Researcher: The target is a STAS/SEC14 domain-containing protein from Paraglaciecola.

Target sequence: MNMIKPLDDSPAHYKIRINERLIVVRTKGTWTLQTDMAYLSELGEAMHSMRGNTWAVLVDMRGWIVPETVSASPFKLKTQLDRRNQKLECWIVDDLEQGNALLPYFQASGIVPKRFLEPTEAIAYLHQVKFVDDKVSFEQINRFLEGD

Starting minibinder: EEEDEEEKEELEEVLQWLIRRLLRRRRRGGSRKVARQLEDILEENGVIVEEDDGRIYVWREDPSPDVLFNIAAELWELFMKLINNRDEDEEED

Computed backbone of the complex, before any changes:
């Protein structure tokens, strides 16, 4: 699998799973530009695979640190993900300001990310709005987020 | 200035990653337009692709971080275009 190479001793990484109409993302650690670019590549492919349906994204970004040199990079500014048919963006966060640097990328799509401090709240909301259909999916998502 | 070496090393790793991914995306010959665009960018900037266990390029001169950055930016734009528009660009003349 070695798509990317960690730069430091910190286990900076991401993982992405598709659960029906929901893209589930876990990000953590201190990222480099290379990690961010690899992530955007894989996320873009996941979004492309969702064409033909409405879909949502859940990002658990607890413990995720994106240095300003990465978040303000001209590469990032030139990156556009195809969010057509995306209905929701939900974030599990360390605090209610986490992810602010990402908000400009959602303006064109009209999506306002919704923040949760706990995974169970986010998954329950996604169940309420029909992006998580049953208890098995709830447990699978929760296990995915907590696994390494 | 003293951070130039670290920045340059990071940009070189990004370039290696991008070139490797673009070469794989040239896959199955179905993306001839992409292969041409990749080769044009590399030639324009004096990059020679040599397949040598992940060692992929040779420079005429040791490039500055600005030069590396510009090349990486061009390759990134091509790569993201492929991800976002892959169905639209398939089999065009």

Modeller: All structures and outcomes here come from prediction, not measurement.

Researcher: The first variant has binder mutations R25->Q in helix 1 and N84->E in helix 3. R25 forms a salt bridge with target E45, and N84 hydrogen-bonds to target Q80's backbone. What happens?

Modeller: Predicted affinity falls, so the starting design remains the baseline. E84's backbone bonds to target H48, but both original contacts disappear, which may explain the decline.

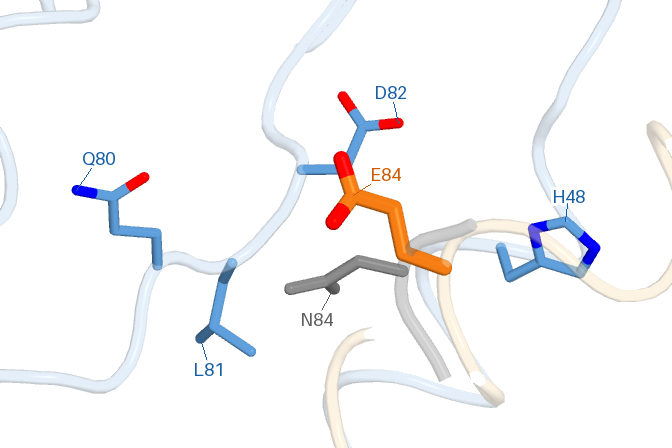
N84->E near target H48 and Q80, with the old side chain gray, the new orange and target residues blue. Dashes in these pictures mark polar contacts in a single prediction; the discussion ignores those that don't recur across predictions.

Researcher: What about N84->Q with A72->L, where the helix 3 alanine touches target F75?

Modeller: This is expected to enhance affinity and becomes the baseline. L72 adds target M37, while Q84 bonds to target H48 and the Q80 and D82 backbones and touches L81. Longer reach may help at either position.

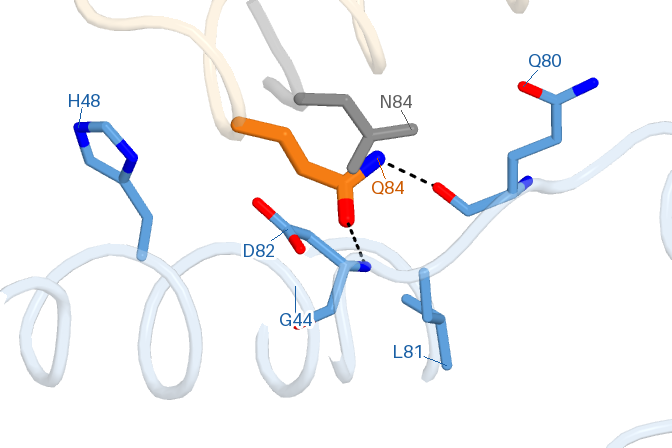
N84->Q near target H48, Q80, L81 and D82.

Researcher: And L72->F, against target M37 and F75, with E90->R in helix 4, which has no lasting target contact?

Modeller: Predicted affinity falls, so neither is kept. F72 touches the same residues and R90 finds no partner, leaving the decline unexplained.

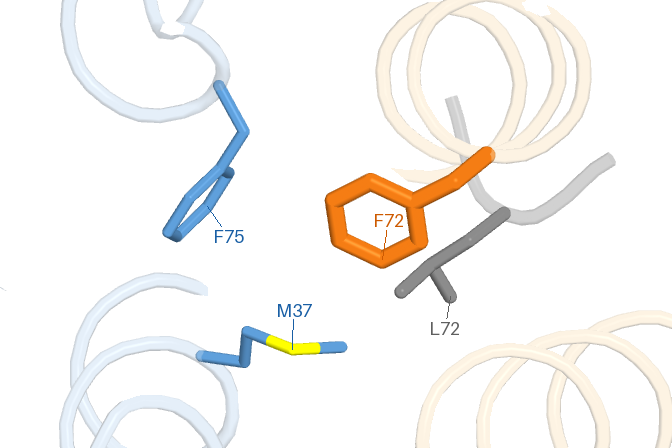
L72->F beside target M37 and F75.

Researcher: How about G54->W, in a loop off the interface, and F79->K, where helix 3 meets target S41?

Modeller: This is expected to be a weaker binder and is dropped. K79 bonds to S41 and pairs with target E45, but the binder shifts, losing R25's salt bridge and two Q84 hydrogen bonds. Lysine may compete with R25, though the tryptophan could also matter.

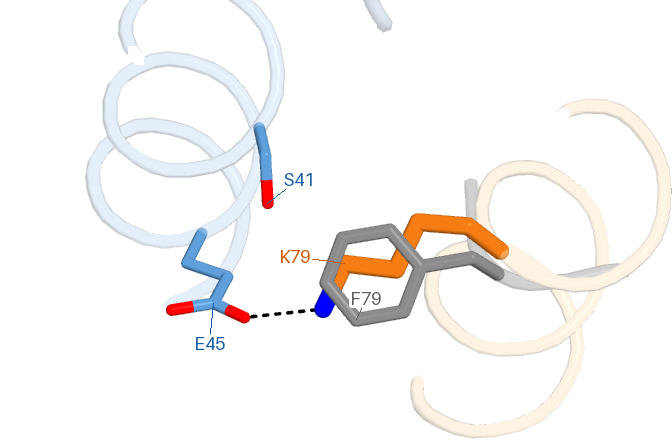
F79->K beside target S41 and E45.

Researcher: Strand 2 receives R55->K, V58->I and R60->V. None of the old residues holds a target contact. What follows?

Modeller: Predicted affinity rises, and all three enter the baseline. The binder repositions: I58 and V60 form backbone-to-backbone hydrogen bonds with target I4 and N2, respectively, and both rest against I4. Strand-like pairing with the target's N-terminus probably helps, though no single mutation can be credited.

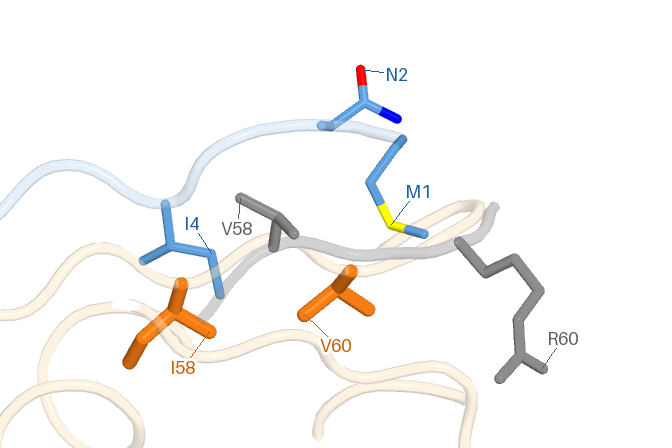
V58->I and R60->V beside target M1, N2 and I4.

Researcher: In helix 1, R20 bonds to target L7's backbone; in helix 3, L68 grazes target I4. What do R20->K and L68->F do?

Modeller: They are expected to reduce affinity, so the baseline stands. F68 lies against I4, but K20 only brushes target D9. The lost hydrogen bond may outweigh the added packing.

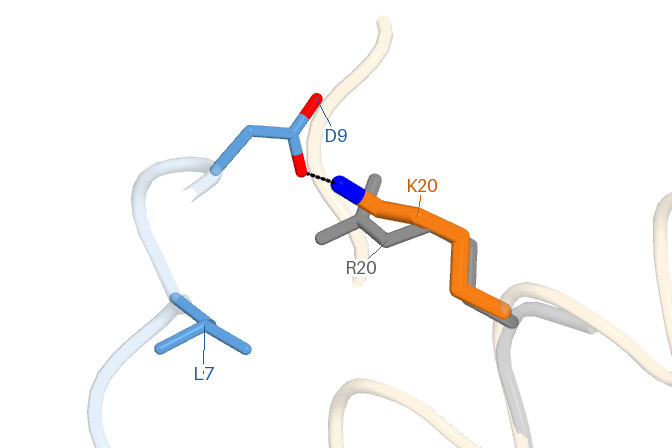
R20->K near target L7 and D9.

Researcher: What of M80->E, where helix 3 touches target S41, with E88->P in helix 4, off the interface?

Modeller: Predicted affinity falls sharply, and both are discarded. The binder cannot be placed reliably, so contacts offer no explanation. Burying a charge or disrupting a helix with proline could each be responsible.

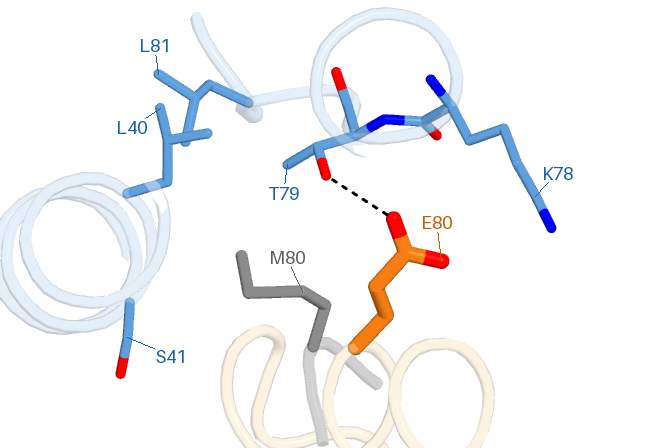
M80->E with target L40, S41 and T79.

Researcher: W17 in helix 1 covers target Q34, M37 and A38, while A73 in helix 3 skims target F75 and K78. How do W17->M and A73->D fare?

Modeller: The variant is expected to be a stronger binder and becomes the baseline. M17 keeps those partners, D73 forms a salt bridge with K78, and binder Q16 bonds to the target backbone at K5 and L7 as R20 lets go. Charge pairing and methionine's flexibility may both contribute.

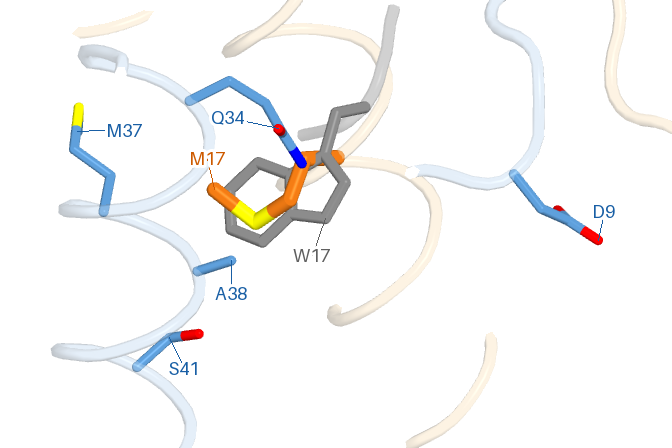
W17->M near target Q34, M37 and A38.

Researcher: I83 in helix 3 touches target G44 and E45, and its backbone bonds to target H48. D87 in helix 4 has no regular partner. What about I83->V with D87->E?

Modeller: Predicted affinity falls, and neither carries forward. V83 keeps the packing without the H48 bond, E87 stays free, and binder R28 and F79 lose contact with E45. Valine may fit less well among these particular neighbours.

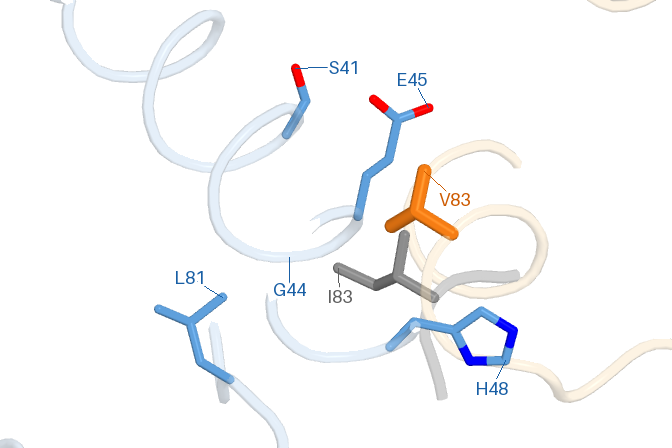
I83->V near target G44, E45 and H48.

Researcher: Suppose D87->E comes with E77->D, at a helix 3 position currently lacking a firm contact?

Modeller: Predicted affinity is about the same, so the baseline holds. D77 gains a salt bridge with target K78, perhaps offset by binder R28 losing its bridge to target E45.

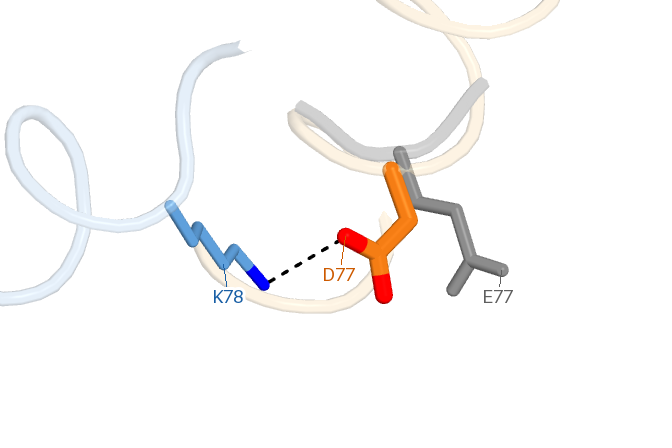
E77->D beside target K78.

Researcher: And G29->L, in a loop off the interface, with Y57->W, where strand 2 grazes target M3?

Modeller: Expected affinity hardly changes, and neither is retained. W57 spreads over target M3 and P6, but binder Q16 loses target L7 and binder W59 loses target N2, possibly an even trade.

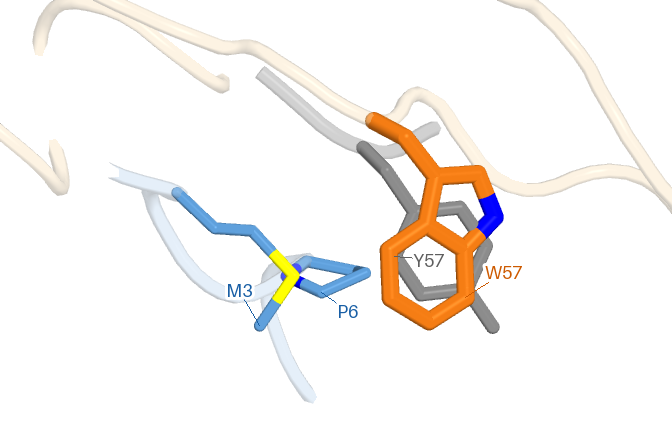
Y57->W beside target M3 and P6.

Researcher: Binder F79 touches target S41 and E45, and I83 still meets target G44, E45 and H48. What does F79->L with I83->V give?

Modeller: The pair is expected to enhance affinity and joins the baseline. L79, V83 and M80 all contact S41, V83 keeps E45, and Q84 regains its bond to target D82's backbone. Since I83->V fares worse in the variant retaining F79, leucine may let this stretch settle more snugly, or may supply the gain itself.

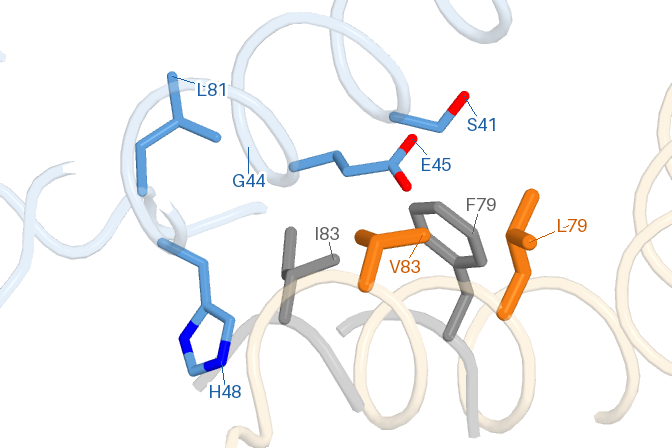
F79->L and I83->V near target S41, G44 and E45.

Researcher: What about I56->V in strand 2 with E77->D? Neither old residue consistently touches the target.

Modeller: Predicted affinity stays level, leaving the baseline alone. V56 remains unengaged, D77 again pairs with target K78, and Q16 loses its bond to target L7. With binder D73 already there, another acid may add little.

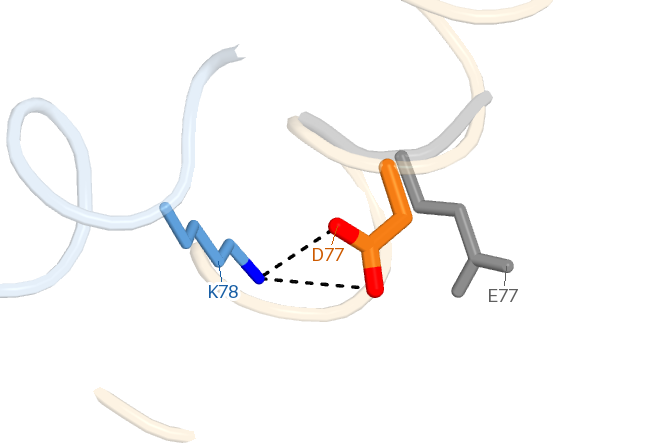
E77->D near target K78.

Researcher: And Y57->W, at that faint contact with target M3, with E1->S at the binder's unengaged N-terminus?

Modeller: No clear affinity change is predicted, so neither is adopted. S1 finds no partner. W57 again covers target M3 and P6 while Q16 loses target L7, suggesting a similar trade.

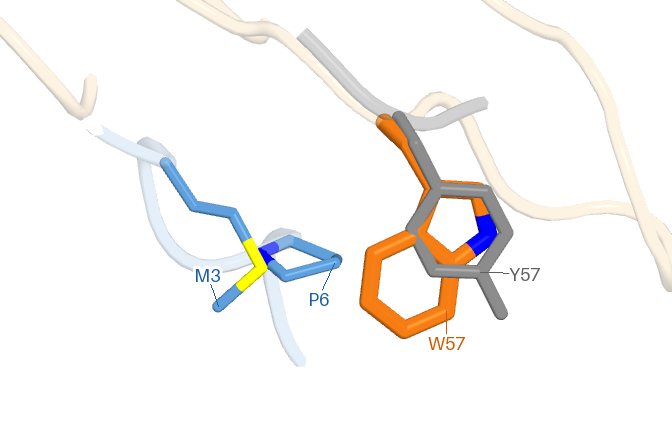
Y57->W near target M3 and P6.

Researcher: How does P63->N, in a loop touching target N2, fare with D87->E, off the interface?

Modeller: Predicted affinity is essentially unchanged, and the baseline stays. N63 keeps the N2 contact and E87 makes none. Added packing by binder L15 and V60 brings no evident benefit.

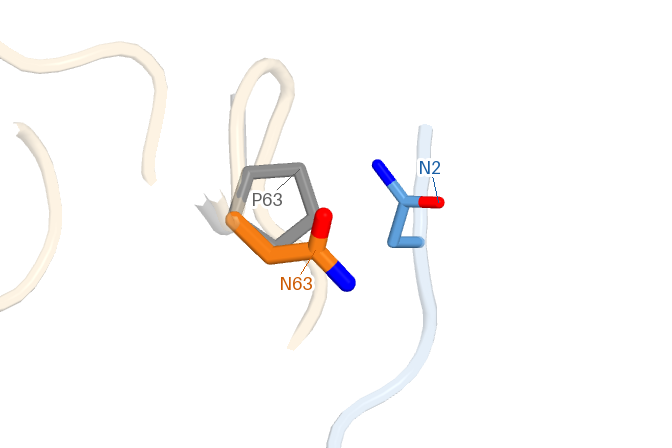
P63->N beside target N2.

Researcher: Which design is best overall?

Modeller: The one carrying W17->M, R55->K, V58->I, R60->V, A72->L, A73->D, F79->L, I83->V and N84->Q. It is expected to be a far stronger binder than the start, with a confidently predicted interface.

Final sequence: EEEDEEEKEELEEVLQMLIRRLLRRRRRGGSRKVARQLEDILEENGVIVEEDDGKIYIWVEDPSPDVLFNILDELWELLMKLVQNRDEDEEED

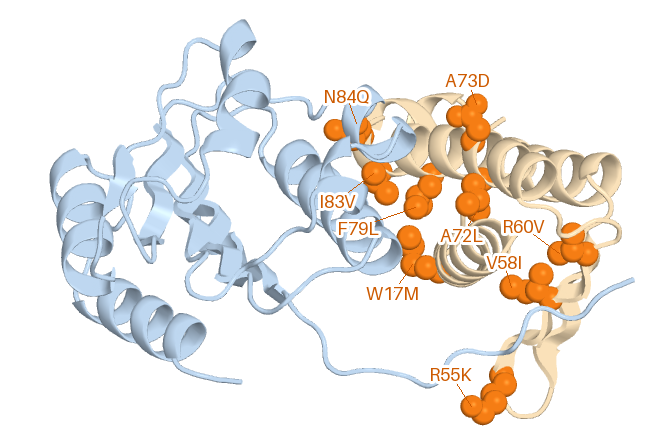
The final complex, with the target pale blue, the binder pale orange and mutated side chains as orange spheres.

Researcher: What does this target want from a binder?

Modeller: The predictions favor hydrophobic coverage of target M37, L40, S41 and F75. Binder W76 spans that patch, flanked by F69 and the moderately sized V14, M17, L72, L79, M80 and V83. They also favor a strand pairing with the target's N-terminus, with branched hydrophobic residues at binder 58 and 60 against target I4.

Around these, they favor complementary charges: binder R21 for target E42, R25 for target E45 and D73 for target K78. Glutamines at binder 16 and 84 reach the target backbone.

They disfavor variants with lysine at binder 20 or 79, glutamate at 80 or 84, phenylalanine at 68 or 72, proline at 88, or loss of R25, although each comes with another mutation, so blame is uncertain. Extra contacts from binder W57 or D77 bring no clear predicted gain.